User: What surface does this nanobody cover on its target, a DUF4911 domain-containing protein from Thermotogales?

Target: MEYDIYVKMAREDVHTLGYIVEAEDNLVNIRKYENGLLRILTTEGLKDEVLDFLNELKNFIPLEVVDVRVNNGDI

Starting nanobody: QVQLQESGGGLVQAGGSLRLSCAASGYTSSISMTGWYRQAPGKEREFVAAILDNGGARYADSVKGRFTISRDNAKNTVYLQMNSLKPEDTAVYYCAALAARGRPRAYWGQGTQVTVSS

Predicted structure:
Amino acid sequence: MEYDIYVKMAREDVHTLGYIVEAEDNLVNIRKYENGLLRILTTEGLKDEVLDFLNELKNFIPLEVVDVRVNNGDI
Amino acid sequence: QVQLQESGGGLVQAGGSLRLSCAASGYTSSISMTGWYRQAPGKEREFVAAILDNGGARYADSVKGRFTISRDNAKNTVYLQMNSLKPEDTAVYYCAALAARGRPRAYWGQGTQVTVSS
């Protein structure tokens, strides 16, 4: 089962997030950024780890997790 | 483990300048980002500036054009150059480091007081 995590953040910070996550784990699968909202795709097994990562990151980058929902097949 | 030591705070007149330093020790190769935060009395802690290990920097809107963050990799030190200081900049300034390689962890310094008099 896959989940979408929606994160409110500024466009310049999405580039920063991309740099941080591409260096190591491929933990965060960035799918789309539109109208101030970033969509991250994750699995049920990784969802909590991604949310924990975002919780630590918000100490450094203004971001807010605004929704977590089951992915209905969106790429 | 990462330890952070701030220095450079003090009293300065409005329009003046200060340079804060954040020296990191321990397992510093794990640090992906280092930033500065501030907390004024009666207010929530707010983001000021951050710098990535590749040199990319970002700033809060309230300090853009006045503050510059930089790093000296040889000294494992991040600097915050604060120019054109205003009384509103008065706060305790905290250094924080994100060790994001592997499991994410945040490390915080003890803070340094900056007081800007009018």

Expert: It covers a mostly helical face, where target Ile20, Phe53 and Phe60 offer hydrophobic surface alongside polar Asp13, Glu56 and Asn59. Numbering is sequential along each chain, not an antibody scheme. All structures and binding effects here are computed and await experimental confirmation.

User: Binder Pro104 rests on target Phe53 and Glu56, while binder Gly102 and Arg105 graze target Asp25 and Glu56, respectively. Should Gly102 to Ser, Pro104 to Ile and Arg105 to Lys improve binding?

Expert: No, expect no meaningful change. Ile104 keeps only target Phe53, Ser102 brushes target Glu24, and Lys105 finds no lasting partner. The starting design remains the reference, the best so far, on which each mutant is built.

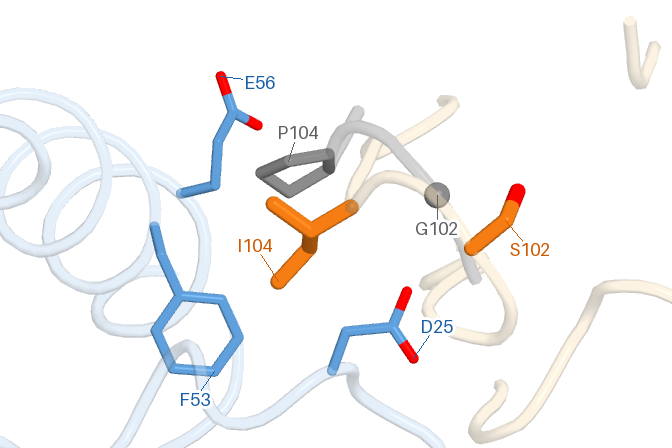
Pro104 to Ile and Gly102 to Ser near target Asp25, Phe53 and Glu56, with old side chains gray, new ones orange and target residues blue. Only one of the repeated predictions is pictured each time, with dashes for its possible hydrogen bonds; a bond that most other predictions lack is treated as absent in the text.

User: Binder Leu52 lies against target Thr16, Tyr19 and Ile20, and binder Arg101 skims target Glu24. Would Leu52 to Gly with Arg101 to Met bind less well?

Expert: Yes, less well by prediction, with no reliable bound structure. Glycine probably leaves a gap in the packing, though either mutation could be responsible.

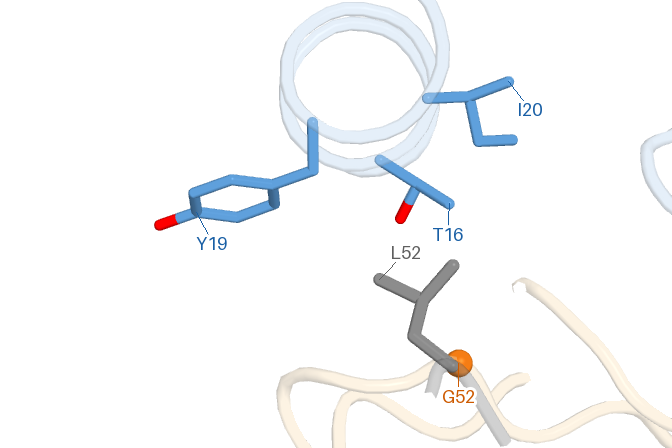
Leu52 to Gly beside target Thr16, Tyr19 and Ile20.

User: How is binding affected by changing that same Leu52 to Pro, plus binder Ala96, which touches target Phe60, to Leu?

Expert: It isn't, really, in the predictions. Pro52 keeps only target Thr16, while Leu96 reaches target Asn59 and Phe60. Binder Phe47 gains packing there as binder Ala106 and Trp108 lose some, so the changes may cancel.

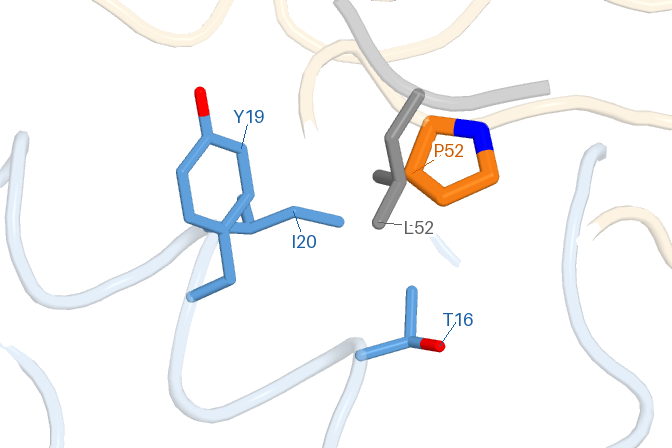
Leu52 to Pro beside target Thr16, Tyr19 and Ile20.

User: Binder Leu98 sits against target Phe60, and binder Arg105 just reaches target Glu56. Should we expect improvement from Leu98 to Asp with Arg105 to Leu?

Expert: No, expect a decline. The new contacts are uncertain, but a carboxylate may be costly to bury beside an aromatic ring on an acidic surface. Its effect is not separated from that of Leu105.

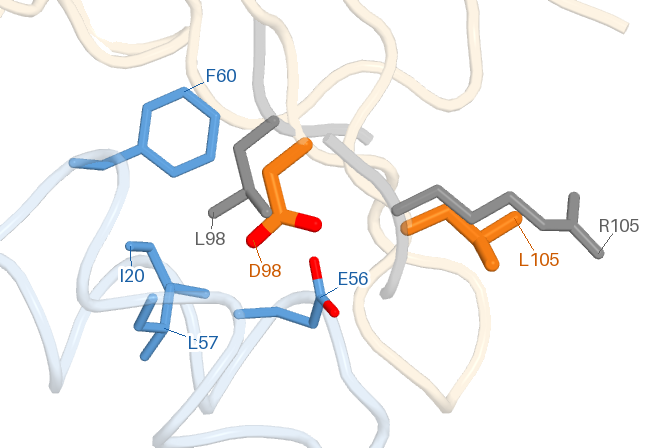
Leu98 to Asp and Arg105 to Leu near target Ile20, Glu56, Leu57 and Phe60.

User: Binder Gly35 has no consistent contact with the target. Would Gly35 to Leu bind less well than the reference?

Expert: Yes, weaker binding is predicted. No dependable structure shows why, though leucine may crowd its neighbors where glycine takes up almost no room.

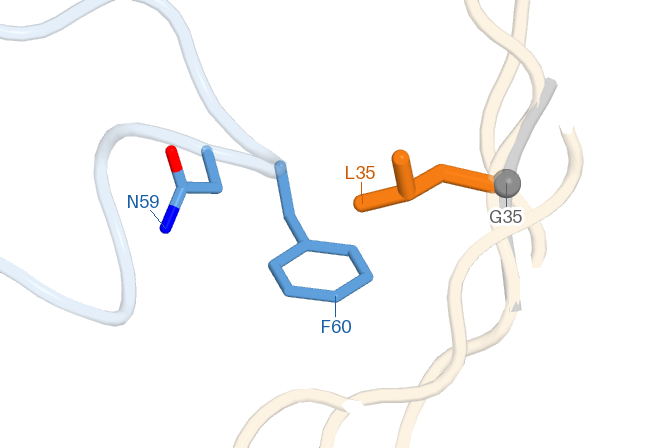
Gly35 to Leu, superimposed on the reference pose, near target Asn59 and Phe60.

User: Binder Ala106 touches target Phe60 and hydrogen-bonds through its backbone to target Glu56. How is binding affected by Ala106 to Leu, together with Leu52 to Gly and Gly102 to Asp?

Expert: Negatively, by prediction, and the binder's placement is unresolved. Lost packing at 52, extra bulk at 106 or an acid near target Asp25 could each contribute.

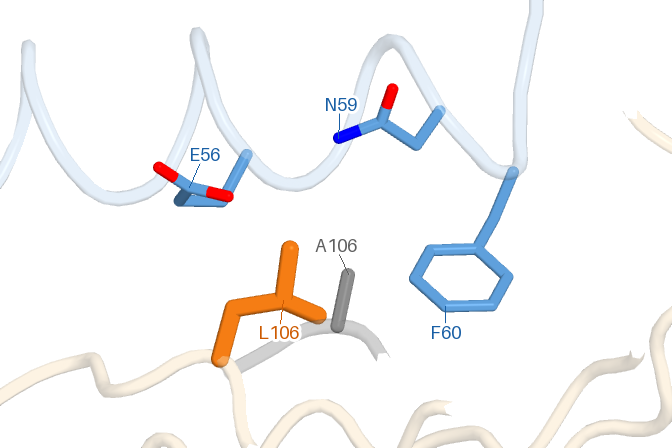
Ala106 to Leu beside target Glu56, Asn59 and Phe60.

User: If we introduce Pro104 to Ile alone, where the binder meets target Phe53 and Glu56, should binding improve?

Expert: No, expect about the same. Ile104 holds target Phe53 but not Glu56, and binder Arg58 leaves target Pro62. Another hydrophobic side chain seems an adequate substitute for proline here.

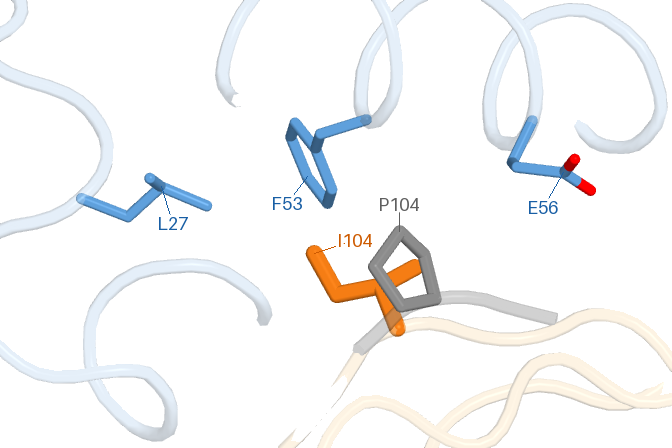
Pro104 to Ile near target Leu27, Phe53 and Glu56.

User: Binder Arg58 forms a salt bridge with target Asp13 and leans on target Pro62. Would Arg58 to Ile with Pro104 to Asn bind less well?

Expert: Yes, it is predicted to, and no clear binding arrangement emerges. Isoleucine cannot keep the salt bridge, and asparagine may suit target Phe53 poorly. Either could matter.

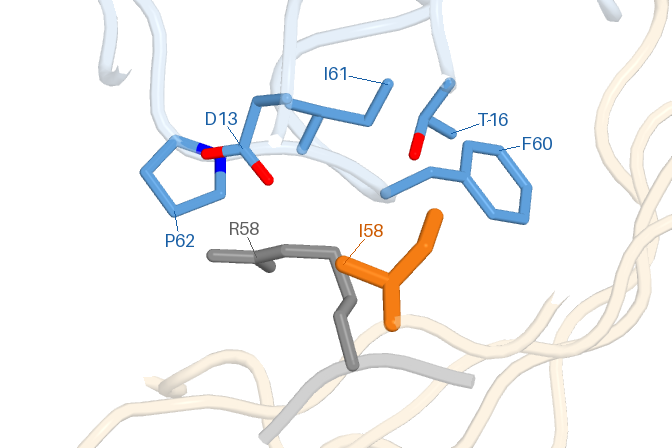
Arg58 to Ile near target Asp13, Thr16 and Pro62.

User: Binder Asp53 touches and hydrogen-bonds to target Tyr19. How is binding affected by Asp53 to His, Arg58 to Gly and Leu98 to Met?

Expert: Negatively, as computed, with no trustworthy contacts to inspect. Losing the bridge to target Asp13 is again plausible, but it is one change among three. The reference is still the starting design.

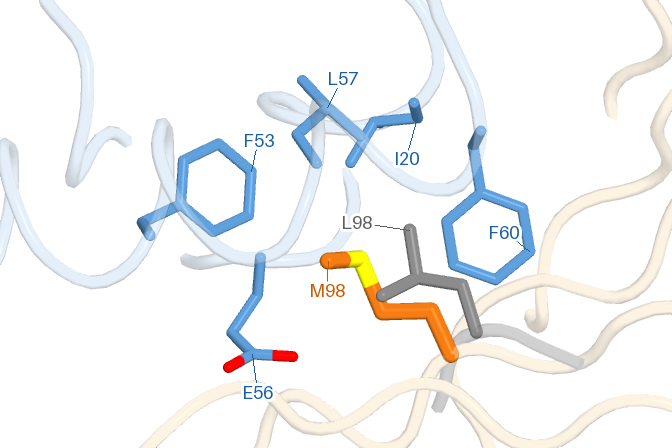
Leu98 to Met near target Ile20, Phe53, Leu57 and Phe60.

User: Binder Ser32 has no stable target partner, while binder Met33 nestles against target Ile20, Phe60 and Ile61. Should Ser32 to Tyr with Met33 to Ile improve the binder?

Expert: Yes, improvement is expected, and this mutant becomes the reference. Tyr32 covers target Ile20, Ala23 and Glu24 and hydrogen-bonds to that glutamate. Ile33 keeps methionine's partners, and binder Arg105 settles against target Glu56. Tyrosine offers both a ring for packing and a hydroxyl for bonding, which may explain the gain, although the more rigid isoleucine could also help.

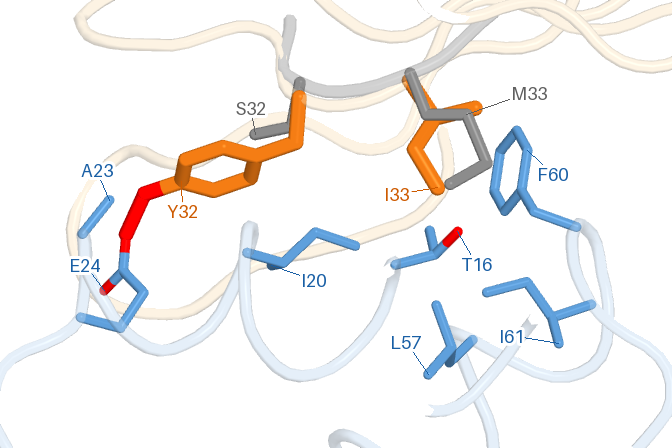
Ser32 to Tyr and Met33 to Ile near target Ile20, Ala23, Glu24, Phe60 and Ile61.

User: Binder Arg103 now touches target Leu27 and pairs with target Glu49, while binder Pro104 meets target Glu24 and Phe53. Would Arg103 to Val with Pro104 to Ser bind less well?

Expert: Yes, expect weaker binding. The bound geometry is uncertain, but valine gives up a salt bridge and serine may loosen the loop.

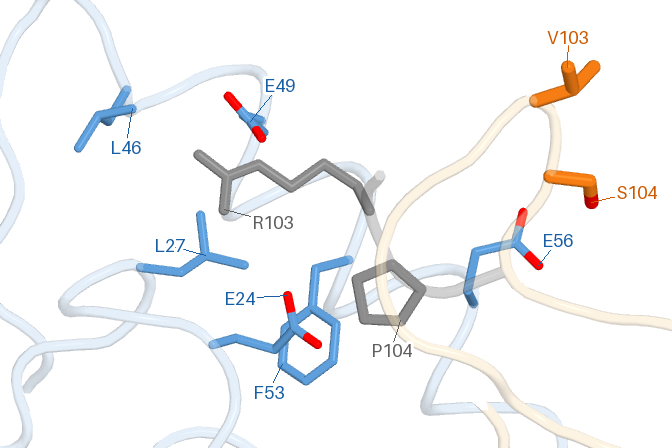
Arg103 to Val and Pro104 to Ser, superimposed on the reference pose, near target Glu24, Leu27, Glu49 and Phe53.

User: Binder Leu98 currently contacts target Glu56 and Phe60. How is binding affected by Leu98 to Phe?

Expert: Positively, by prediction, so Phe98 joins the reference. It keeps both partners and adds target Ile20, Phe53 and Leu57. This lone mutation earns the credit, probably because the broad ring fills a hydrophobic hollow that leucine only partly occupies.

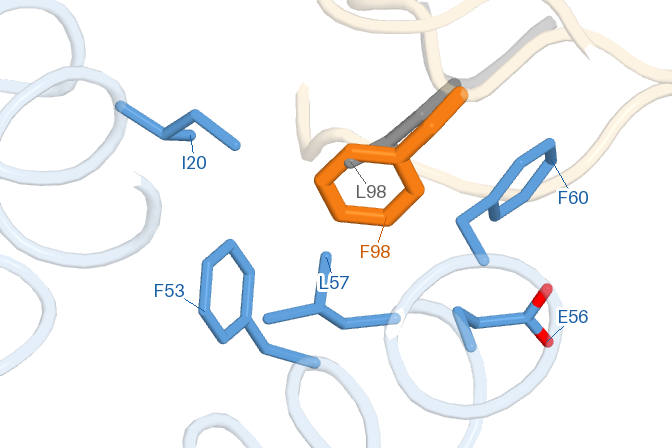
Leu98 to Phe among target Ile20, Phe53, Glu56, Leu57 and Phe60.

User: Binder Asp53 still bonds to target Tyr19, and binder Ala106 lies against target Asn59 and Phe60, its backbone bonded to target Glu56. Should Asp53 to Trp with Ala106 to Phe help?

Expert: No, expect a steep decline, with no convincing bound structure. Tryptophan may disrupt the bond to target Tyr19, and phenylalanine may be too large for position 106.

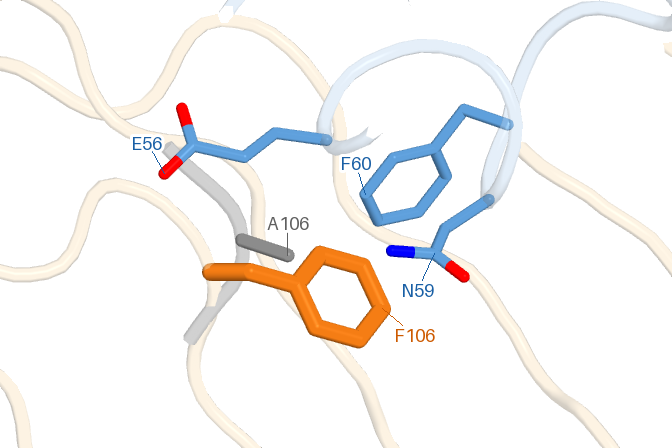
Ala106 to Phe beside target Glu56, Asn59 and Phe60.

User: Binder Ile33 and Phe98 both contact target Ile20 and Phe60. Would reverting Ile33 to Met and Phe98 to Leu, while changing Ala106 to Leu, weaken binding?

Expert: Yes, the predicted loss is large, and the contacts cannot be assigned. Removing the ring presumably surrenders its benefit, and Leu106 may add crowding. The part played by Met33 is unknown.

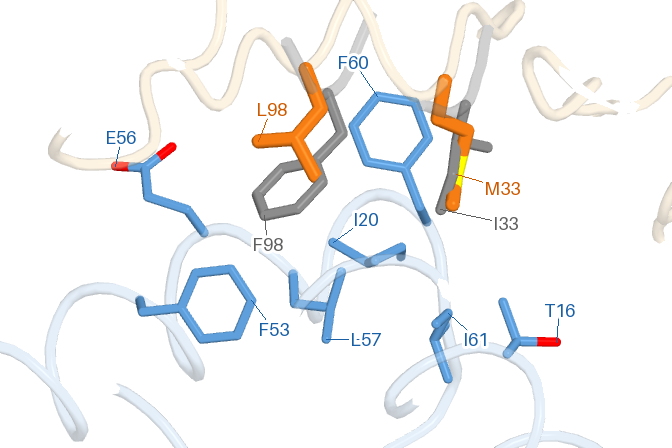
Ile33 to Met and Phe98 to Leu near target Ile20, Phe53, Leu57, Phe60 and Ile61.

User: Binder Leu52 now touches only target Thr16, while binder Pro104 and Ala106 keep the partners last described. How is binding affected by Leu52 to Val, Pro104 to Ala and Ala106 to Thr?

Expert: Positively, as modelled, and all three enter the reference. Val52 meets target Thr16 and Tyr19, and Ala104 meets target Phe53 and Glu56. Thr106 keeps the backbone bond and the contact with target Phe60, adding hydrogen bonds to target Glu56 and Asn59. Binder Asn54 and Ala100 gain packing, while binder Arg103 and Arg105 lose some. A compact hydroxyl-bearing residue plausibly suits this polar edge, though the gain belongs to the set.

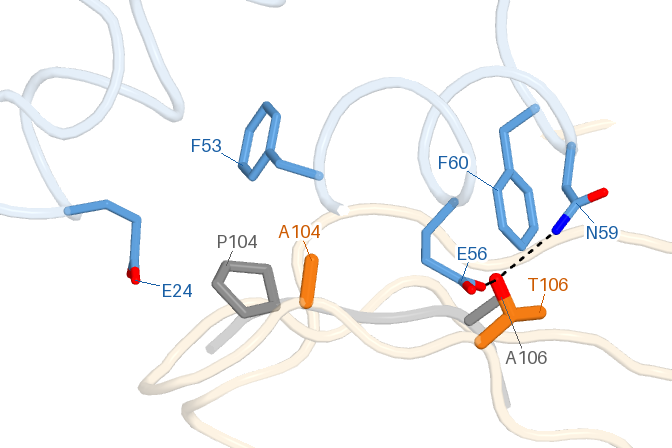
Ala106 to Thr and Pro104 to Ala near target Glu24, Phe53, Glu56, Asn59 and Phe60.

User: If we change binder Thr106, with its bonds to target Glu56 and Asn59, to Leu, should we expect improvement?

Expert: No, expect a large decline. Leu106 touches target Glu56, Asn59 and Phe60 but makes no hydrogen bonds to them, even through its backbone. Binder Ala104 also loses target Phe53 and Glu56, suggesting that leucine both removes polar bonds and displaces the loop.

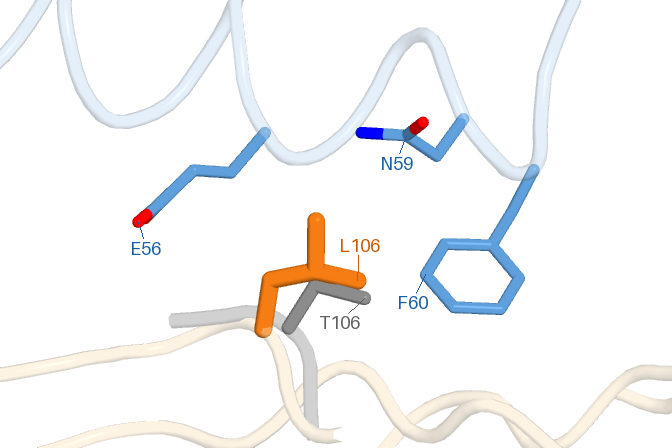
Thr106 to Leu beside target Glu56, Asn59 and Phe60.

User: Which design is best overall?

Expert: The one carrying Tyr32, Ile33, Val52, Phe98, Ala104 and Thr106. It is predicted to bind far better than the start, with moderate confidence in its interface.

Final nanobody: QVQLQESGGGLVQAGGSLRLSCAASGYTSSIYITGWYRQAPGKEREFVAAIVDNGGARYADSVKGRFTISRDNAKNTVYLQMNSLKPEDTAVYYCAAFAARGRARTYWGQGTQVTVSS

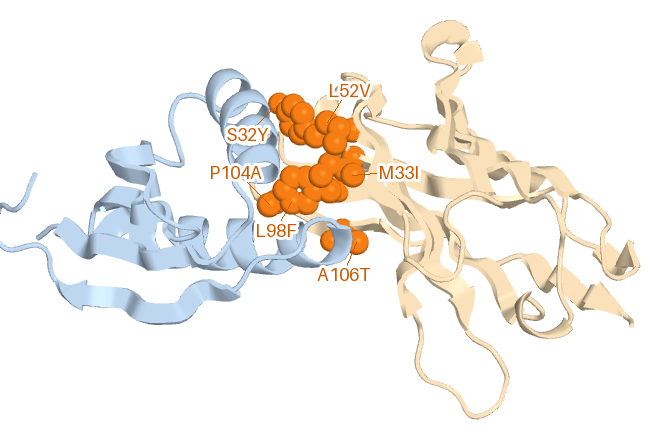
The final complex, with the target pale blue, the binder pale orange and side chains that differ from the start as orange spheres.

User: What does this target want from a binder?

Expert: The predictions favor a filled hydrophobic center with polar bonds around it. The clearest evidence supports an aromatic ring at binder 98, among target Ile20, Phe53, Leu57 and Phe60, and a small hydrogen-bonding residue at binder 106, beside target Glu56 and Asn59.

Combined mutations give less direct support for binder Tyr32, aliphatic residues at 33 and 52, Asp53 facing target Tyr19, and arginines at binder 58 and 103, which pair with target Asp13 and Asp52 in the final design. Binder 104 accommodates proline, isoleucine or alanine.

The predictions argue against leucine at binder 35 or 106 and, more tentatively, against glycine at 52, an acid at 98, large rings at 53 and 106, or removing either arginine.